Antibody design against an Ada DNA repair metal-binding domain

The target is an Ada DNA repair metal-binding domain-containing protein from Hyphomicrobiales.

Target sequence: MSKSPANLHRALDEAACWQAVQTRDKTADGQFWYGVRTTGVFCRPHCPSRPARRENVTFHATRAEAIEAGYRPCKRCKPDDERR

Starting antibody Fv, numbered sequentially along each chain: VH: QVQLPESGPRLVKPSETLSLTCSVSGESINTIRKYWTWIRQHPGKGLEWIGNIAVSGNAIYSPSLKTRLTISIDTSKNQFYLRLNSATAADTAVYYCARETYNGYGGSTYDDILDVWGQGTTVTVSS VL: DIVMTQSPLSLPVTPGEPASISCRSSQSLQDSSGNSYLDWYLQKPGQSPQLLIYLASNRASGVPDRFSGSGSGTYFTLKISRVEAEDVGVYYCMQNLELPHTFGQGTKVEIK

Computed backbone of the complex, before any changes:
Amino acid sequence: MSKSPANLHRALDEAACWQAVQTRDKTADGQFWYGVRTTGVFCRPHCPSRPARRENVTFHATRAEAIEAGYRPCKRCKPDDERR
Amino acid sequence: QVQLPESGPRLVKPSETLSLTCSVSGESINTIRKYWTWIRQHPGKGLEWIGNIAVSGNAIYSPSLKTRLTISIDTSKNQFYLRLNSATAADTAVYYCARETYNGYGGSTYDDILDVWGQGTTVTVSS
Amino acid sequence: DIVMTQSPLSLPVTPGEPASISCRSSQSLQDSSGNSYLDWYLQKPGQSPQLLIYLASNRASGVPDRFSGSGSGTYFTLKISRVEAEDVGVYYCMQNLELPHTFGQGTKVEIK
Repeated sequence: MSKSPANLHRALDEAACWQAVQTRDKTADGQFWYGVRTTGVFCRPHCPSRPARRENVTFHATRAEAIEAGYRPCKRCKPDDERR
Repeated sequence: QVQLPESGPRLVKPSETLSLTCSVSGESINTIRKYWTWIRQHPGKGLEWIGNIAVSGNAIYSPSLKTRLTISIDTSKNQFYLRLNSATAADTAVYYCARETYNGYGGSTYDDILDVWGQGTTVTVSS
Repeated sequence: DIVMTQSPLSLPVTPGEPASISCRSSQSLQDSSGNSYLDWYLQKPGQSPQLLIYLASNRASGVPDRFSGSGSGTYFTLKISRVEAEDVGVYYCMQNLELPHTFGQGTKVEIK
């Protein structure tokens, strides 16, 4: 009678996420968001802003997780705008 | 209706820690999309945003103060705090607490505003 | 940090006459949709600052229509069409594109 939830997500692969951020990989858009501790914003992987240092970056599977962590949407890449 | 009175010692000796409290009334500090903010104003000079904190505990500091500054939050007391270590005369200022509120969550236009300010408290750093 | 530069720093005015204050940013404050993240605050004598203008040109609630903001990108202007005695104080622009938010030096408006 016990059944594992089929749709539980694993933690993000942070090395792959970081590589996508460093290369501004547009194909990663919508797969994760990244927060920058020193600026207090969360961004799309391909945000045109100058890359933060890795030690100041956190990765989030959803926008809600980034907001709950205290980040606000970046005004340059507008990660909260679902129509983009 | 929302008020943000500042409190703490008004005279601080050099090398000591400047400590202030902002007591939030009229709403709960435990709210997302609000950022609890410290701003200071030096004598005869302009305003300086020095940092804020979200209810999550994530704090953002002005780079010029980052090594000496701690901002913390206590949701059970509905308060947030400023600690500035190793005070100097350059830290003499009027200190304001303020609320930053971001608007436009989920929309294409986003702006955050400092929509509520405390009355300010003067802190003097002197022997 | 984005540096904000105001001009003039002191503005003596005669009541009934117009006044104009400029603000320049070291980087564009404009996003891809054309919004410019520049706010104006007024600090009247003995008071805390209060918001006048947000997103370069929108008046905050309760702000008289003699105040208007304009500009985009890196250059912005606040105008008072007819200065009144209660308009005295220090006016600040603030960039609201990124943290840390940074203010201009302030423009002191006073009756001459």

All structures and binding effects described here are computed predictions, not measurements.

Q: What does heavy-chain D112N, in CDR-H3, do to the starting antibody?

A: It is predicted to be damaging. The aspartate lies against target R72 and forms salt bridges with R72 and K75, whereas asparagine keeps only a hydrogen bond to K75. Their shapes are similar, so the lost negative charge is the likely cause. The parent sequence stays unchanged.

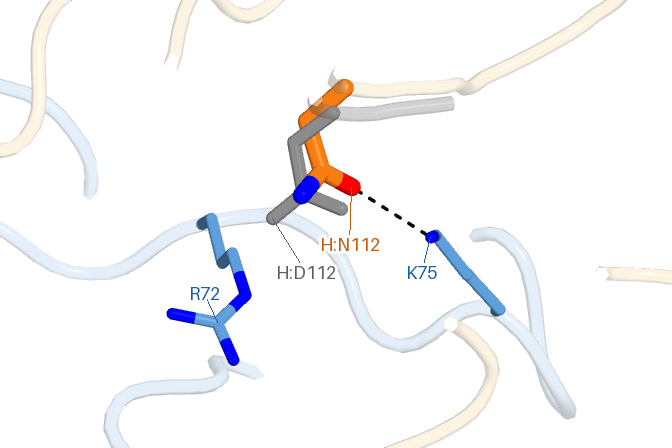
Heavy-chain D112N beside target R72 and K75, with the old side chain gray, the new one orange and target residues blue. Dashes in these pictures mark polar contacts in a single prediction; the text goes by what most predictions agree on, which may be fewer bonds.

Q: How does heavy-chain I60V, in CDR-H2, fare?

A: This edit is predicted to be advantageous and enters the parent sequence. Isoleucine rests on the target's T38, T39 and G40, and valine on T39 alone. The contacts do not explain the gain, though a shorter side chain may fit more comfortably.

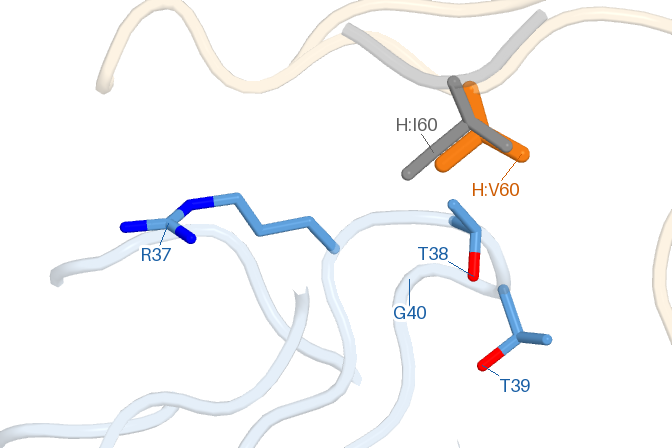
Heavy-chain I60V with target R37, T38, T39 and G40.

Q: What happens with heavy-chain Y110R and light-chain N35D?

A: The pair is predicted to be tolerated, but brings no gain and is not kept. In the parent sequence, heavy-chain Y110 touches and hydrogen-bonds to target D80, while light-chain N35 grazes K78. Neither replacement holds a steady contact, despite carrying a charge complementary to that neighbor.

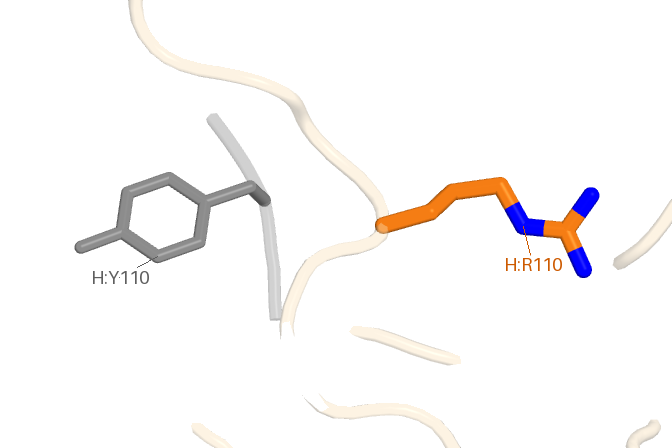
Heavy-chain Y110R, with the old binder overlaid on the new pose and no target residue close enough to draw.

Q: What about heavy-chain G106D with light-chain N35E?

A: The predicted effect is neutral, and the parent sequence stands. Heavy-chain G106 only brushes target D80, D81 and E82, as light-chain N35 does K78. Neither new acid settles against the target, suggesting that both positions are peripheral.

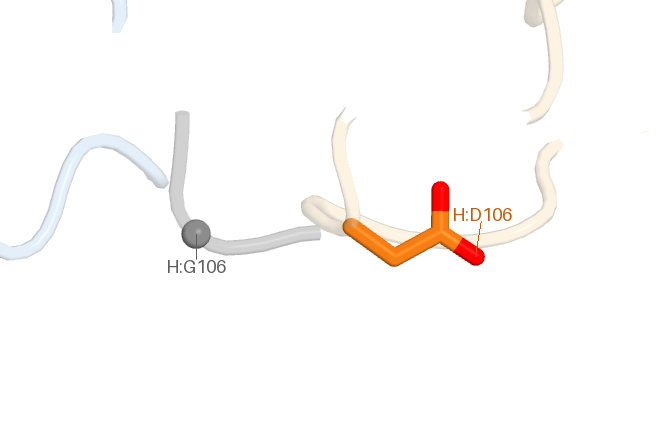
Heavy-chain G106D, with the old binder overlaid on the new pose and no target residue within drawing range.

Q: How do heavy-chain Y35I/S56T and light-chain S32T perform together?

A: They are predicted to be damaging and are dropped. Heavy-chain I35 still meets target R72 but lacks the tyrosine's hydrogen bond to the Y71 backbone. Heavy-chain T56 touches A69 and G70 but loses the serine's bond to the A69 backbone, and light-chain T32 gives up a faint K78 contact. The salt bridge from heavy-chain E100 to R72 also disappears. Lost polar anchors may be responsible, but no edit is isolated.

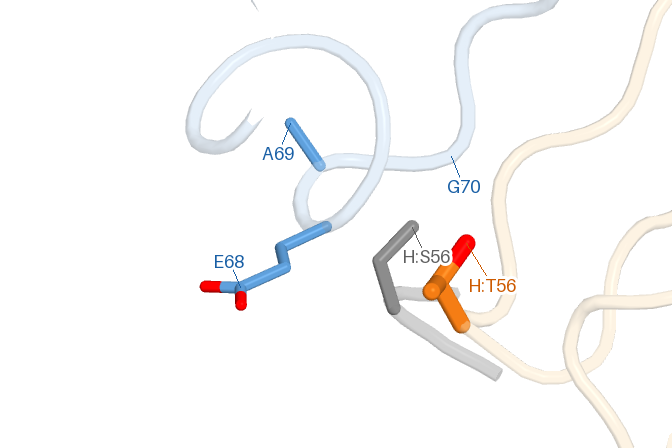
Heavy-chain S56T next to target E68, A69 and G70.

Q: What follows from heavy-chain Y35W/V60H with light-chain Y37D?

A: This design is predicted to be severely damaging and is discarded. No reliable binding pose emerges. The original residues meet target Y71 and R72, T39, and K75, respectively. Larger heavy-chain residues could crowd the interface, and aspartate cannot cover a lysine as a tyrosine ring does, but the blame cannot be apportioned.

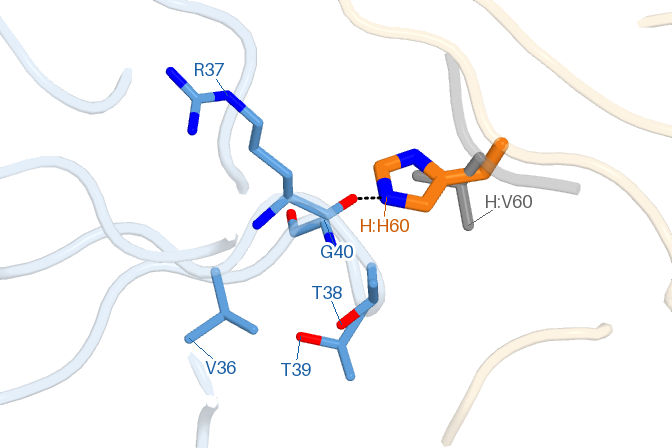
Heavy-chain V60H alongside target residues V36 through G40.

Q: What is the effect of heavy-chain S108G with light-chain L97F?

A: The combination is predicted to be advantageous and becomes the parent sequence. Light-chain L97 only skims target K75 and R76, while phenylalanine sits against them, as suits a flat ring beside long basic side chains. Heavy-chain G108 brushes K78, D80 and D81, where serine had no lasting contact. Heavy-chain R33 also reaches I67, and heavy-chain Y110 bonds to the P73 backbone. Either edit could contribute.

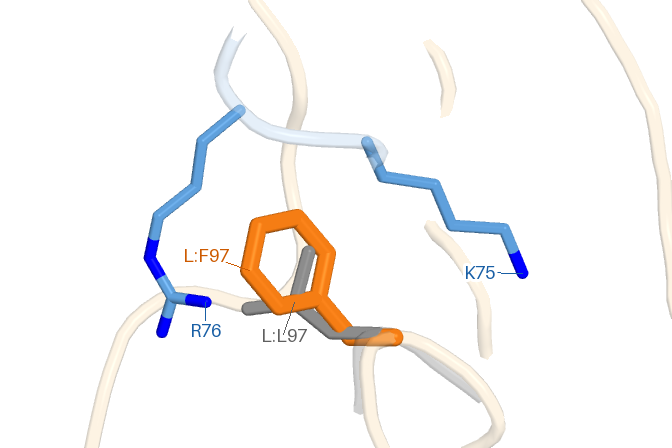
Light-chain L97F with target K75 and R76.

Q: How does the antibody respond to heavy-chain A54L/D112W and light-chain Y37E?

A: The edits are predicted to be highly damaging and are left behind. The complex has no dependable pose. They replace the small alanine against target G70, the acid paired with R72 and K75, and the ring against K75. Losing the heavy-chain D112 charge probably contributes, given the D112N result.

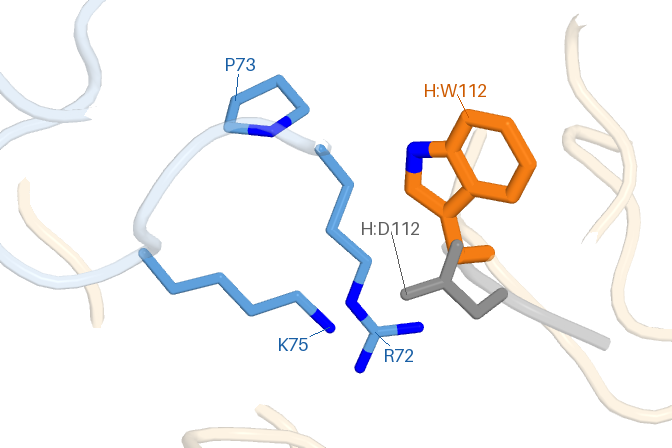
Heavy-chain D112W near target R72, P73 and K75.

Q: What does heavy-chain A54I do alone?

A: It is predicted to be severely damaging, so alanine stays. Isoleucine still touches target G70, but nearby heavy-chain S56 loses its hold on A69, including the backbone hydrogen bond. New bonds from heavy-chain Y35 to G70 and Y110 to K75 do not compensate. The extra bulk probably pushes CDR-H2 off a close-fitting surface.

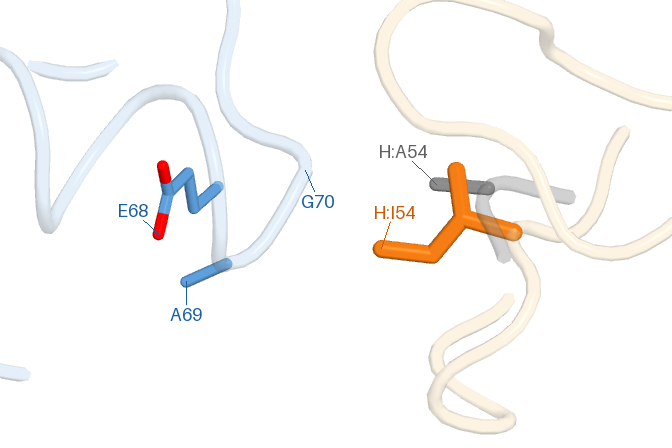
Heavy-chain A54I beside target E68, A69 and G70.

Q: How does light-chain D31Y, in CDR-L1, compare with the parent sequence?

A: It is predicted to be strongly damaging and is not adopted. Aspartate forms a salt bridge with target K78. Tyrosine instead lies against K75 and R76 and hydrogen-bonds to R76, while light-chain S33 loses its bond to K78. Holding that lysine seems to matter more than the new aromatic contacts.

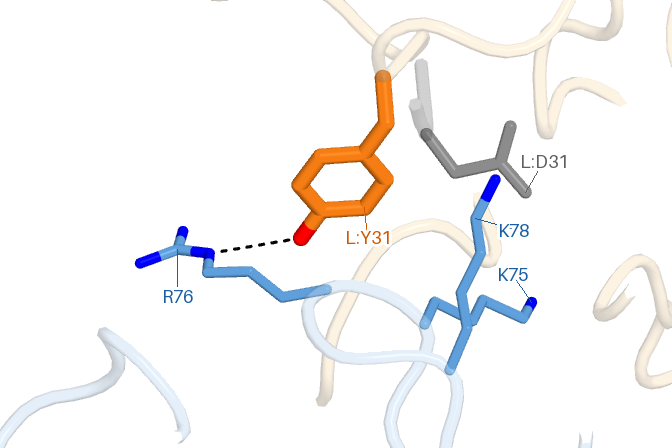
Light-chain D31Y with target K75, R76 and K78.

Q: What comes of heavy-chain V55H/Y102W with light-chain S33D/N96H?

A: The set is predicted to be advantageous and is carried forward. Heavy-chain H55 hydrogen-bonds to the target's E68 backbone, where valine had no steady contact. The larger ring of heavy-chain W102 extends from P73 to I67 and R72. Light-chain D33 turns a hydrogen bond with K78 into a salt bridge, although it sits near the like-charged D81. Light-chain H96 preserves the asparagine's bonds to K75. Broader coverage and charge pairing plausibly help, but their shares are unknown.

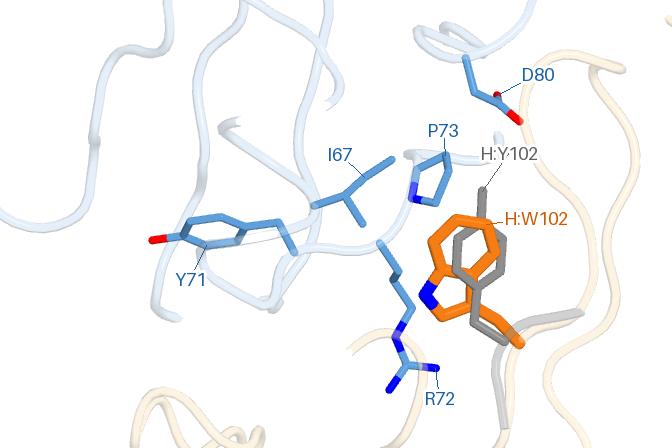
Heavy-chain Y102W among target I67, Y71, R72, P73 and D80.

Q: What do heavy-chain I32T/N58L/E100D do?

A: Together they are predicted to be advantageous, giving a new parent sequence. Heavy-chain L58 trades the asparagine's hydrogen bond to the target's R37 backbone for packing across R37, G70 and Y71. Heavy-chain T32 retains contact with I67 and E68, and the shorter D100 keeps the salt bridge to R72. Heavy-chain N52 gains a bond to R72 and H55 another to E68, while Y35 loses G70. A snugger fit is plausible, though no single edit can be credited.

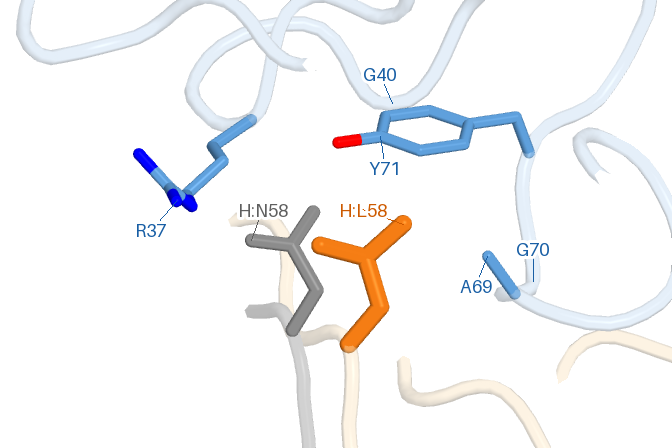
Heavy-chain N58L with target R37, G40, A69, G70 and Y71.

Q: Does heavy-chain N103K change anything?

A: It is predicted to be tolerated without benefit and is not retained. Neither residue at this CDR-H3 position engages the target steadily, which probably explains why the added charge matters little.

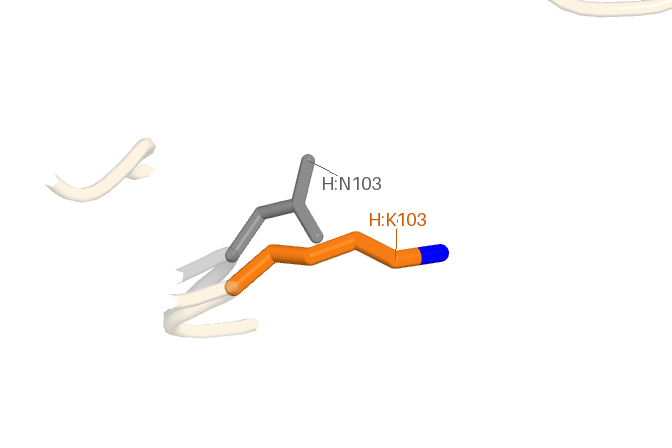
Heavy-chain N103K, with no target residue near enough to show.

Q: How does light-chain D33G/F97N turn out?

A: The prediction is neutral, leaving the parent sequence in place. Glycine gives up salt bridges to target K78 and R83, but also removes a negative charge near D81. Asparagine replaces ring contacts at K75 and R76 with a hydrogen bond to R76, and light-chain E98 loses its R76 salt bridge. The contacts do not fully explain so little change, but neither replaced side chain appears indispensable.

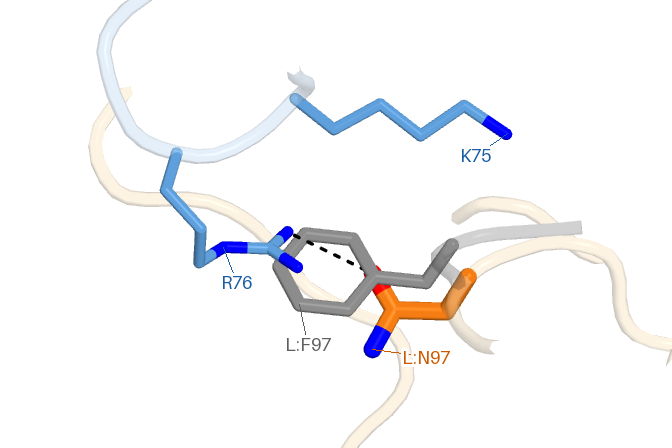
Light-chain F97N next to target K75 and R76.

Q: What is the result of heavy-chain I29M/D111V?

A: These edits are predicted to be tolerated, with no improvement, and are set aside. Neither position has a stable target contact before or after. Unlike its neighbor D112, heavy-chain D111 has no target partner, so its charge seems expendable.

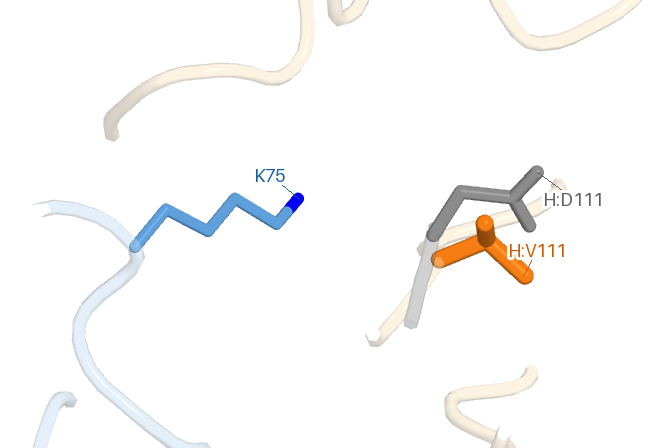
Heavy-chain D111V near target K75.

Q: How does heavy-chain A54I/Y110S fare?

A: The pair is predicted to be severely damaging and is rejected. Heavy-chain Y110 now lies across target R72, P73 and K75 and bonds to the P73 backbone, whereas serine only grazes P73 and K75. Heavy-chain I54 still meets G70, but T32 and R33 lose I67, and Y35 loses its Y71 bond. A54I alone was already very costly, so the serine's share is uncertain.

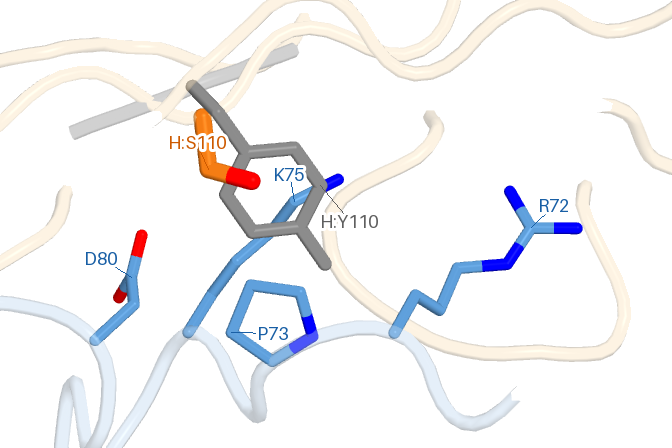
Heavy-chain Y110S with target R72, P73, K75 and D80.

The best design overall carries heavy-chain I32T/V55H/N58L/I60V/E100D/Y102W/S108G and light-chain S33D/N96H/L97F. It has a confidently modelled interface and is predicted to bind far better than the starting antibody.

Final sequence: VH: QVQLPESGPRLVKPSETLSLTCSVSGESINTTRKYWTWIRQHPGKGLEWIGNIAHSGLAVYSPSLKTRLTISIDTSKNQFYLRLNSATAADTAVYYCARDTWNGYGGGTYDDILDVWGQGTTVTVSS VL: DIVMTQSPLSLPVTPGEPASISCRSSQSLQDSDGNSYLDWYLQKPGQSPQLLIYLASNRASGVPDRFSGSGSGTYFTLKISRVEAEDVGVYYCMQHFELPHTFGQGTKVEIK

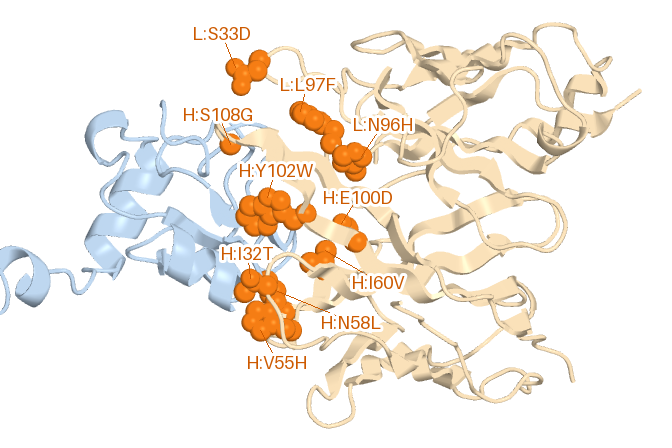
The whole final complex, with the target pale blue, the binder pale orange and side chains that differ from the start as orange spheres.

The predictions favor acids placed directly against the target's basic loop: heavy-chain D112 at R72 and K75, light-chain D31 at K78, and an acid at heavy-chain 100 for R72. They also favor keeping alanine at heavy-chain 54 against G70, and valine over isoleucine at heavy-chain 60 against T39.

With less certainty, since these positions changed only in groups, they favor hydrogen bonds from heavy-chain Y35, H55 and S56 to the backbones of target Y71, E68 and A69. The same holds for broad side chains over the neighboring surface: heavy-chain W102 and Y110 around P73, heavy-chain L58 near Y71, and light-chain Y37 at K75.

The changes to avoid are added bulk at heavy-chain 54 and loss of charge at heavy-chain 112 or light-chain 31. Adding charge where it finds no steady target partner brings no predicted gain.